# Side-chain changes in a minibinder for a bacterial coiled coil protein

Target, a bacterial coiled coil domain-containing protein or one domain of it: MSIKEKVKRQIDEMDDQIKVWEAKMDSAKAEAKAEYKEKLAVLKAKRNDVKARFEELADAAEDKWEESKDVFASASDSFKEGFNKLKSLFG

Starting binder, 87 residues: SNDDEFVIAYAFWLLNFLAILDIGSEQAHRDAADVRRRYREGELDDRETRRRLRRIIRRVLDEDEDLDEEQARELRRLLRRLEEADR

The predicted pose of the binder on its target:
């Protein structure tokens, strides 16, 4: 499977995770909602950054995608950090 | 439940993150992709999906010497979460 296909799948998984967190926010206690909204917005911004970088390379050749692999891994790791911080709010 | 979907989605995400880094065998990543597809198509329920994900994660932990300590810790943590969801 190509790096482009792997990155596209990663973005789709980020979208799925965000949907779960959005549903959880609808049931969150009022006193926690402001912090939860802030951290969810950060998570969405990190997903959008990965998506923007993906779109910049959409038609690029395979060697360009291979060169970008570490950038996408770093962006995915940054998303993981945001995810873990948001998870900690629910214990 | 929402917790079950959450753990499953994270497992697919983490395995694909490792695939981007070329960590884990191509077969492990093909198996993960197949489980994901079948789950999204409704062929697998949550319990069967968690069972298959546990098997894949154990294989990656047992067979891949390129895992760094943080990656291995994350996979072991995820494995425990998947096991707990079935109790």
């Amino acid at each position: 499977m190509s790096i482009k296909e792997k990155v596209k799948r990663q973005i789709d998984e980020m979208d799925d995770q965000i949907k779960v967190w959005e549903a959880k926010m609808d049931s969150a206690k009022a006193e926690a909602k402001a912090e939860y909204k802030e951290k969810l917005a950060v998570l969405k911004a990190k997903r959008n950054d990965v998506k923007a970088r993906f779109e910049e390379l959409a038609d690029a050749a395979e060697d360009k995608w291979e060169e970008s692999k570490d950038v996408f891994a770093s962006a995915s790791d940054s998303f993981k950090e945001g995810f873990n911080k948001l998870k900690s709010l629910f214990g | 439940s929402n917790d079950d979907e959450f753990v499953i989605a994270y497992a697919f995400w983490l395995l694909n993150f490792l695939a981007i880094l070329d960590i884990g065998s191509e077969q492990a990543h093909r198996d993960a992709a197949d489980v994901r597809r079948r789950y999204r198509e409704g062929e697998l329920d949550d319990r069967e999906t968690r069972r298959r994900l546990r098997r894949i994660i154990r294989r990656v932990l047992d067979e891949d010497e390129d895992l760094d300590e943080e990656q291995a810790r994350e996979l072991r943590r995820l494995l425990r979460r998947l096991e707990e969801a079935d109790r």

The site is a helical surface with a charged and polar stretch (K6, R9, Q10, E13, D16, Q17) and nonpolar side chains including V20, W21, A73, F79 and F83. The starting binder lays its first helix across this surface, with salt bridges from the following loop and second helix. All structures and binding effects here are computational predictions, and none is an experimental measurement. Each step alters the running best, initially the starting design, and is compared with it.

## 1. Positions 17 and 20

Changing F to I at position 17 and I to Y at position 20 leaves the design behind in the prediction. In the binder's first helix, F17 lies against target A73, S76 and D77, and I20 against target K6, V7 and Q10. The variant has no reliable placement, so neither change can be singled out.

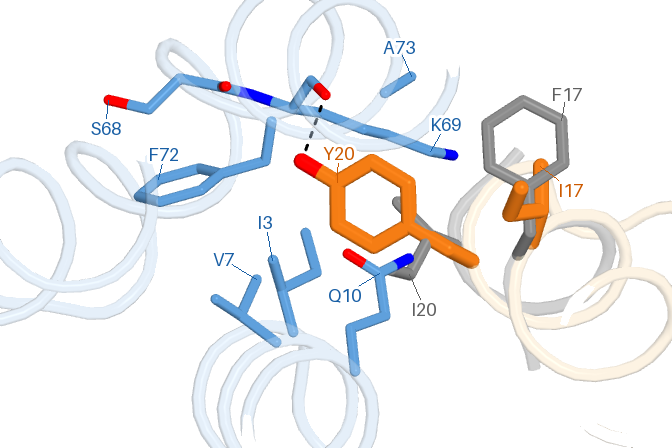
Changes at positions 17 and 20 near target V7, Q10 and A73, with old side chains gray, new ones orange and target residues blue. Throughout, dashed lines are the polar contacts of just the one model drawn; only those that persist from model to model count as bonds in the text.

## 2. Positions 21 and 26

With L to A at position 21 and E to R at position 26, the ranking is essentially unchanged. Shortening binder L21 removes its contact with target A73, and position 26 loses a marginal contact with target M1. Binder D22 also loses its salt bridge to target K6. These contacts seem dispensable here, but the changes are not kept.

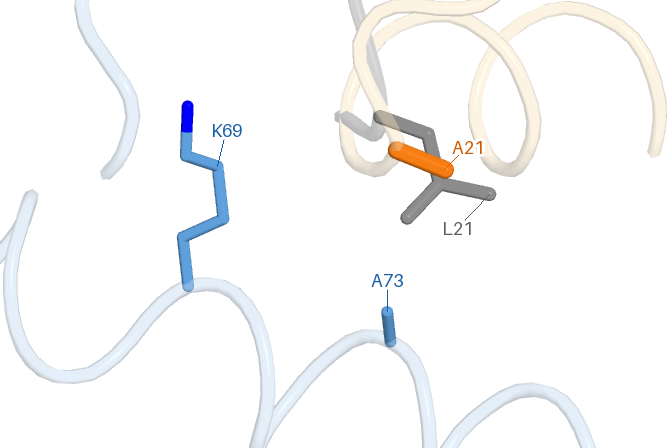
L to A at position 21, beside target K69 and A73.

## 3. Positions 6, 16, 20 and 33

The changes are F to L at position 6, N to H at 16, I to E at 20 and A to M at 33, and the variant ranks lower. Its binding geometry is uncertain. Possible costs include replacing binder N16, which hydrogen-bonds to target Q10 and the K6 backbone, and putting a charge near target V7.

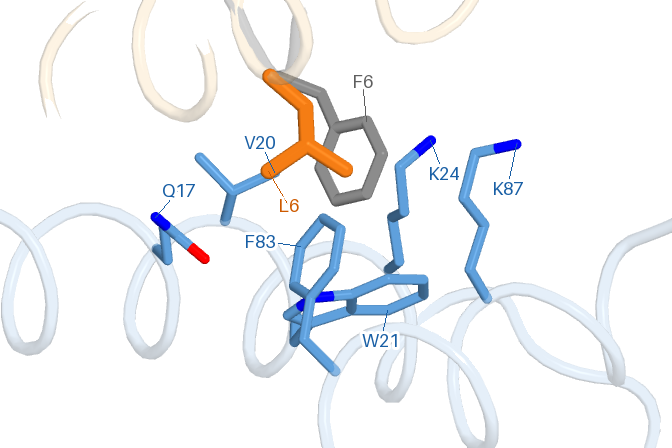
F to L at position 6, overlaid on the earlier pose near target V20, W21 and F83.

## 4. Positions 6 and 13

F to D at position 6 and W to A at position 13 come out behind in the prediction. Binder F6 covers target V20 and W21, while binder W13 reaches target Q10, E13, Q17, S76, F79 and K80. Removing both rings strips away much nonpolar surface, which may explain why no dependable complex emerges.

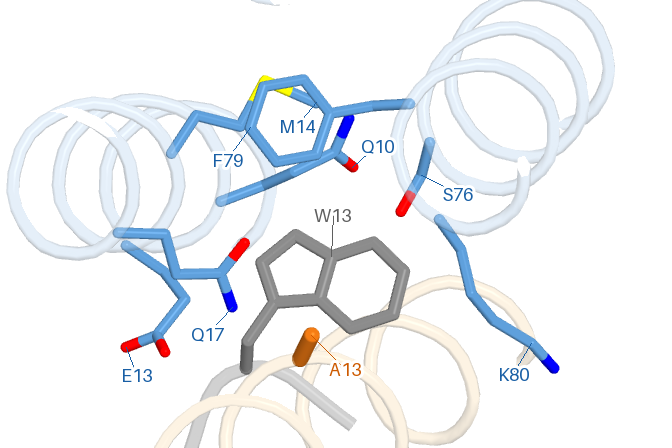
W to A at position 13, among target Q10, E13, F79 and K80.

## 5. Positions 6, 19, 21 and 36

A variant with F to H at position 6, A to T at 19, L to I at 21 and R to E at 36 ranks lower. Its placement is unresolved. Binder R36, in the second helix, forms a salt bridge with target E13 that glutamate cannot make, and histidine is a more polar partner for target V20 and W21. Either could contribute.

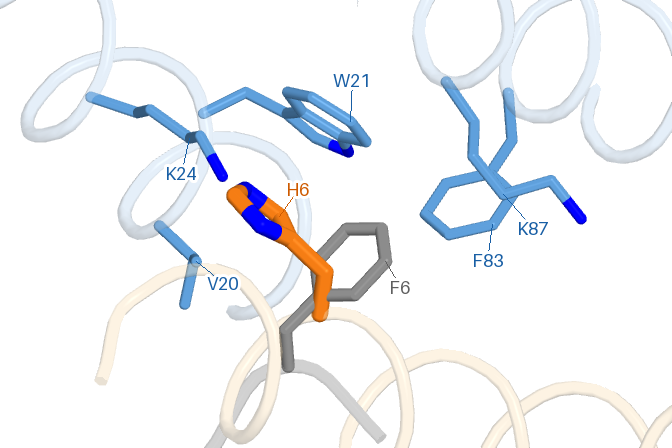
F to H at position 6, near target V20, W21 and F83.

## 6. Positions 3 and 20

The design falls behind in the prediction with D to H at position 3 and I to R at position 20. No convincing complex is modelled. Binder D3 has no stable target contact to lose, so suspicion falls on the arginine, which puts positive charge near target K6.

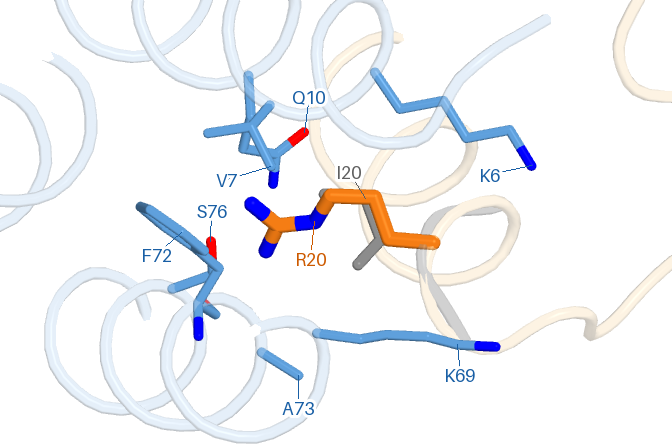
I to R at position 20, overlaid on the earlier pose near target K6, V7 and K69.

## 7. Position 17

Changing F to T at position 17 leaves the design level in the prediction. The ring's contacts with target A73, S76 and D77 give way to a hydrogen bond with target Q10, suggesting that a small polar residue can serve here. Elsewhere, binder I20 and E26 gain contacts with target lysines, and binder Y10 loses target F83. The starting design remains the running best.

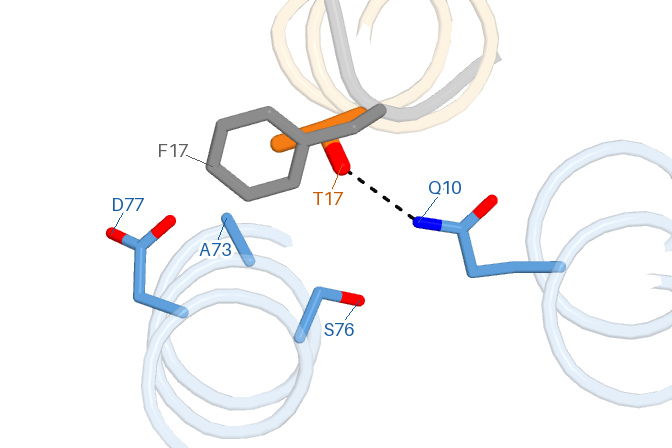
F to T at position 17, with target Q10, A73, S76 and D77.

## 8. Positions 6, 12, 16 and 36

Together, F to Y at position 6, F to T at 12, N to Q at 16 and R to Y at 36 rank lower. The variant cannot be placed with confidence. Tyrosine cannot reproduce binder R36's salt bridge to target E13, and glutamine lengthens a hydrogen-bonding side chain, but the individual effects are unknown.

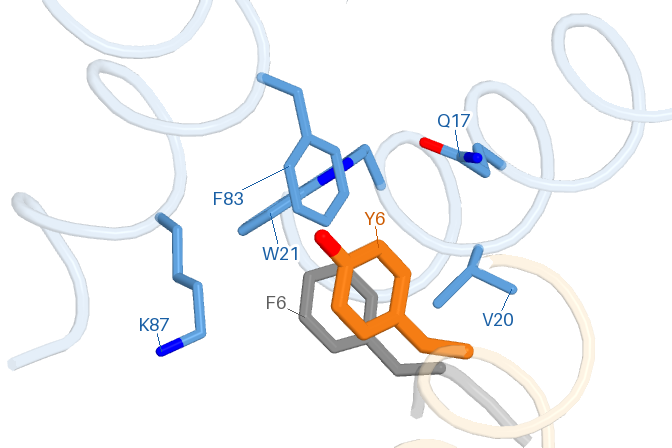
F to Y at position 6, overlaid on the earlier pose near target V20, W21 and F83.

## 9. Positions 10, 12, 17 and 70

Y to T at position 10, F to Y at 12, F to W at 17 and E to D at 70 put the design behind in the prediction. The binder gives up the ring that meets target F83 and carries a larger one beside target A73 and S76. Lost packing and crowding are both plausible, though no trustworthy pose is available to check.

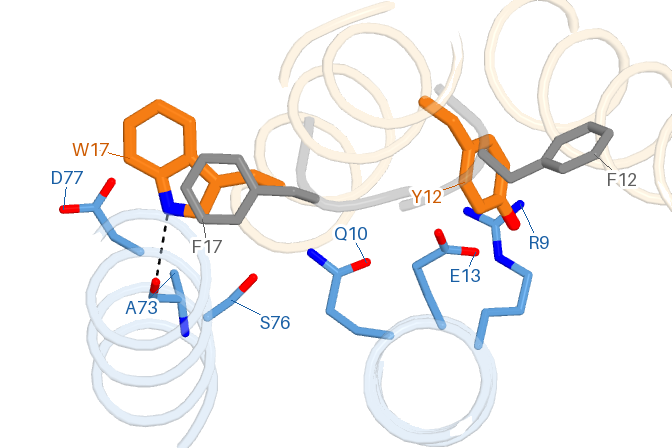
F to W at position 17 and F to Y at 12, near target Q10, E13 and S76.

## 10. Position 68

D to E at position 68 makes no appreciable difference to the ranking. This binder loop position holds no lasting target contact with either acid, and the change is not kept.

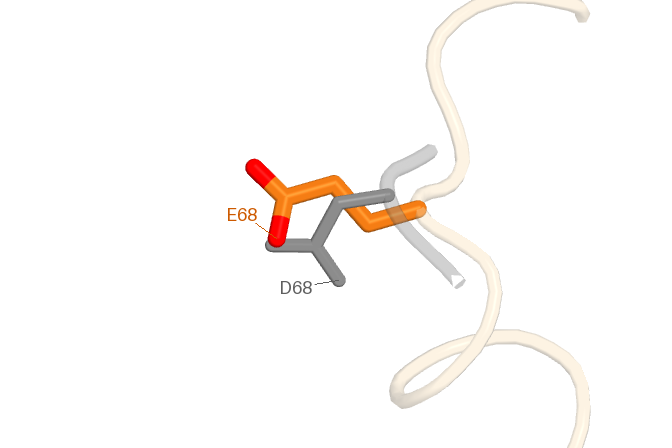
D to E at position 68, with no target residue close enough to show.

## 11. Positions 6 and 19

With F to I at position 6 and A to S at position 19, the design comes out far ahead in the prediction. Binder I6 retains target V20 and W21 and adds F83, while binder S19 keeps the backbone hydrogen bond to target K6. Binder W13 now reaches target M14, and binder E70 pairs with target K80. The branched side chain may seat the helix better, though serine's share is not isolated. This becomes the running best.

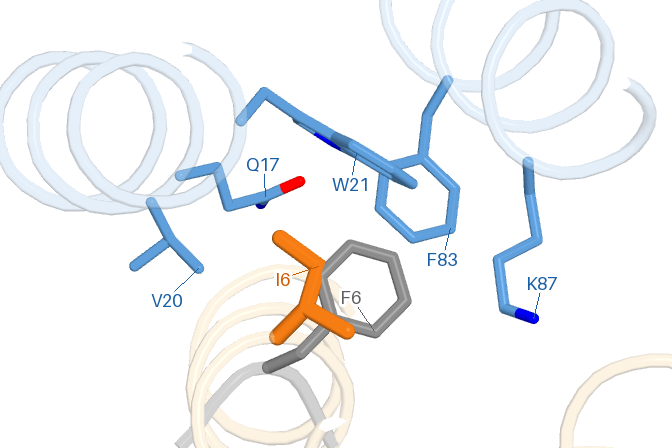
F to I at position 6, against target V20, W21 and F83.

## 12. Positions 17 and 74

F to W at position 17 with E to K at position 74 ranks far lower. As in step 9, a design with binder W17 has no reliable pose, consistent with limited room by target A73 and S76. However, the new lysine in the fourth helix could also be repelled by target K80.

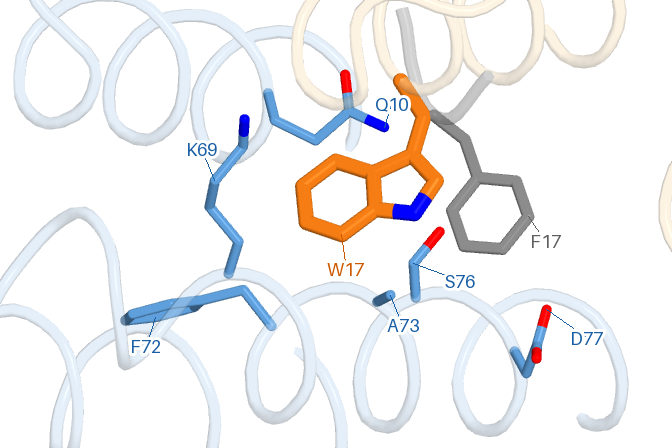
F to W at position 17, near target Q10, A73 and S76.

## 13. Position 9

Changing A to F at position 9 puts the design ahead in the prediction. Binder A9 only grazes target E13 and Q17, whereas the ring rests against target D16 and V20. It probably covers surface that a methyl group leaves open. This change joins the running best.

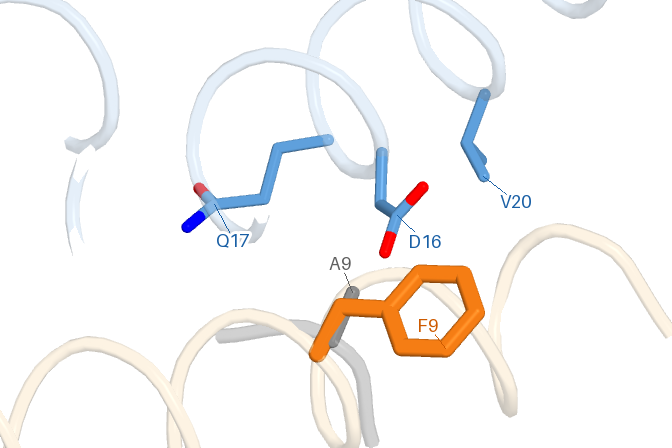
A to F at position 9, beside target D16, Q17 and V20.

## 14. Positions 13 and 81

The ranking holds about even with W to F at position 13 and R to E at position 81. Binder F13 keeps all the tryptophan's contacts and adds target Q17. Binder E81 trades a hydrogen bond with target N84 for a salt bridge with K87. Two further salt bridges form, but two other hydrogen bonds disappear, perhaps offsetting them. Neither change is carried forward.

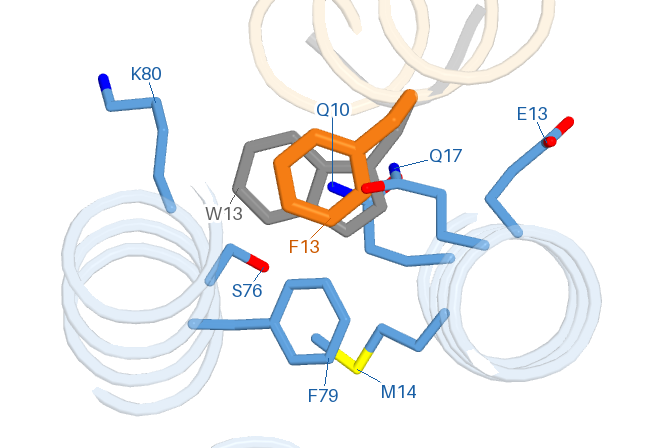
W to F at position 13, among target Q10, M14, F79 and K80.

## 15. Positions 5, 6, 10 and 12

E to I at position 5, I to V at 6, Y to T at 10 and F to I at 12 come out far behind in the prediction. Binder V6 loses target W21 and Q17 while gaining K24, and binder T10 also loses Q17. Binder E74 and R81 no longer hydrogen-bond to target N84. The smaller residues at 6 and 10 may underfill the patch around target F83.

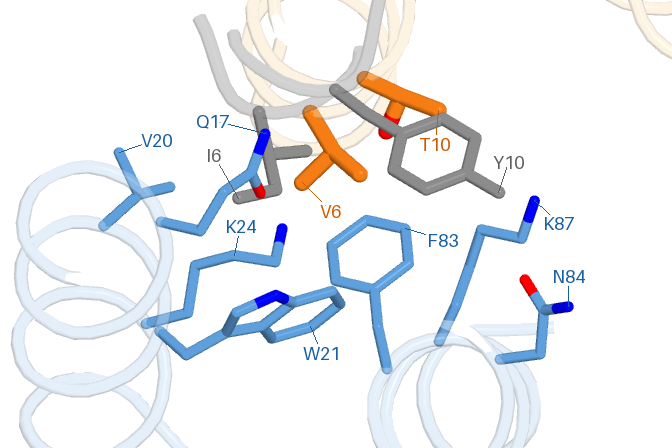
I to V at position 6 and Y to T at 10, near target Q17, W21 and F83.

## 16. Positions 5, 10, 19 and 77

The design ranks far lower with E to A at position 5, Y to L at 10, S to V at 19 and R to T at 77. Its position on the target is uncertain. Leucine may not span target Q17 and F83 as binder Y10 does, and valine lacks the hydroxyl that binder S19 offers target K6.

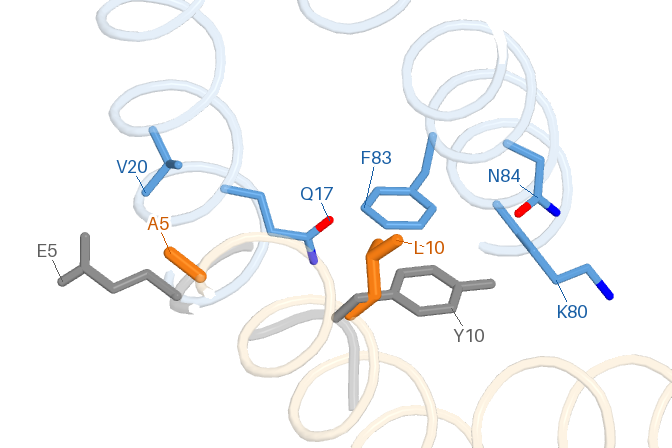
Y to L at position 10 and E to A at 5, overlaid on the earlier pose near target Q17, V20 and F83.

## 17. Positions 13, 17, 64 and 74

A variant with W to F at position 13, F to S at 17, D to E at 64 and E to D at 74 ranks higher. Binder F13 preserves the tryptophan's contacts, and binder S17 hydrogen-bonds to target Q10, as threonine does in step 7. Binder D74 swaps a hydrogen bond with target N84 for a salt bridge with K80, while binder D22 regains target K6. Position 64 stays out of contact. The polar pairings may help, but no change is isolated. All four enter the running best.

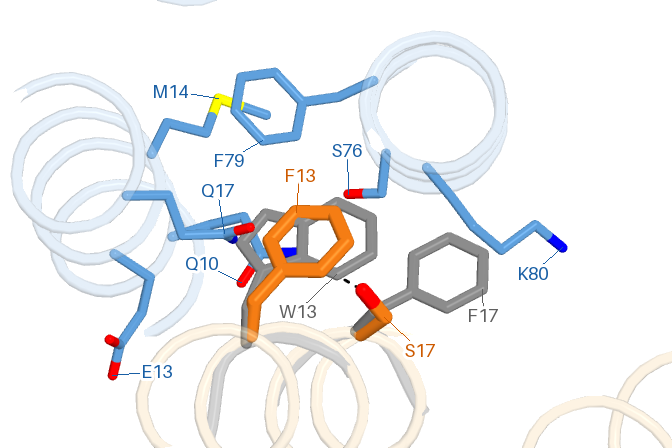
W to F at position 13 and F to S at 17, near target Q10, M14, S76 and F79.

## 18. Position 13

F to Y at position 13 comes out behind in the prediction. The tyrosine hydrogen-bonds to the backbone of target S76, but loses contact with target K80 and its own backbone bond to target Q10. Accommodating a hydroxyl at the ring's tip probably shifts the residue, at a cost the new bond does not repay.

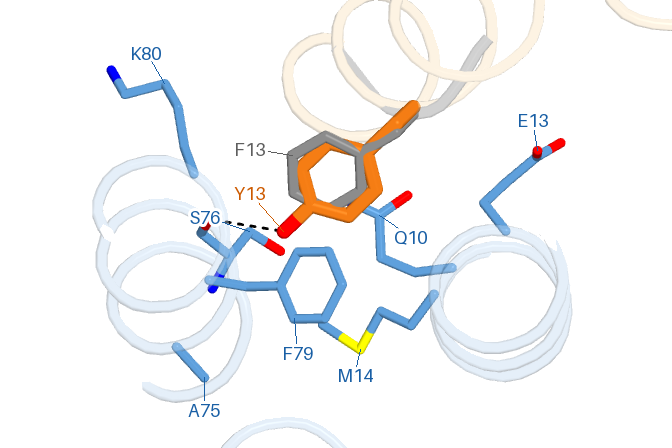
F to Y at position 13, among target Q10, S76, F79 and K80.

## 19. Positions 9, 10, 16 and 21

With F to Y at position 9, Y to L at 10, N to Q at 16 and L to A at 21, the design ranks far lower. Binder Y9 gains target Q17, but binder L10 loses target Q17 and K80. Binder Q16 drops the hydrogen bond to target Q10, and binder A21 retreats from target K69 and A73. With binder E5 and I6 also leaving target V20, the cost appears spread along the helix.

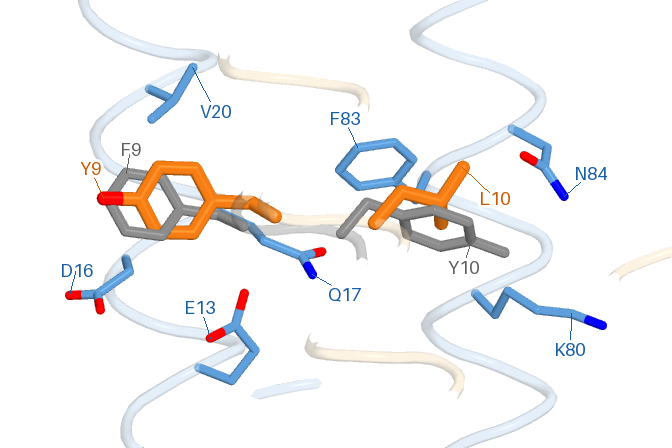
F to Y at position 9 and Y to L at 10, near target Q17, V20, K80 and F83.

## What the predictions favor

The overall best is the design from step 17: SNDDEIVIFYAFFLLNSLSILDIGSEQAHRDAADVRRRYREGELDDRETRRRLRRIIRRVLDEEEDLDEEQARDLRRLLRRLEEADR

It combines the changes from steps 11, 13 and 17, ranks far above the start and has a confidently predicted interface.

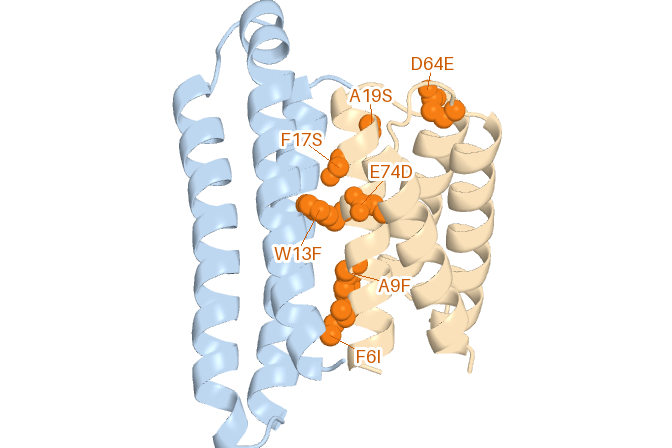
The final complex, with the target pale blue, the binder pale orange and side chains that differ from the start as orange spheres.

The binder's first helix carries the interface. At one end, the predictions favor isoleucine at position 6 against target V20, W21 and F83, phenylalanine at 9 over target D16 and V20, and tyrosine at 10 spanning target Q17, K80 and F83. Position 13 suits phenylalanine or tryptophan against target M14 and F79. Further along, the favored design has asparagine at 16 and serine at 17 bonding to target Q10, serine at 19 by target K6, and isoleucine at 20 against both.

Complementary charges line the edges: binder D3, D22, E70 and D74 pair with target lysines, and binder R36 and R40 with target E13 and D16.

The clearest change to avoid is tyrosine at 13. The predictions also disfavor designs with smaller residues at 10, alanine at 13, replacements for asparagine at 16, tryptophan at 17, or charged or aromatic residues at 20, although each of these appears only alongside other changes.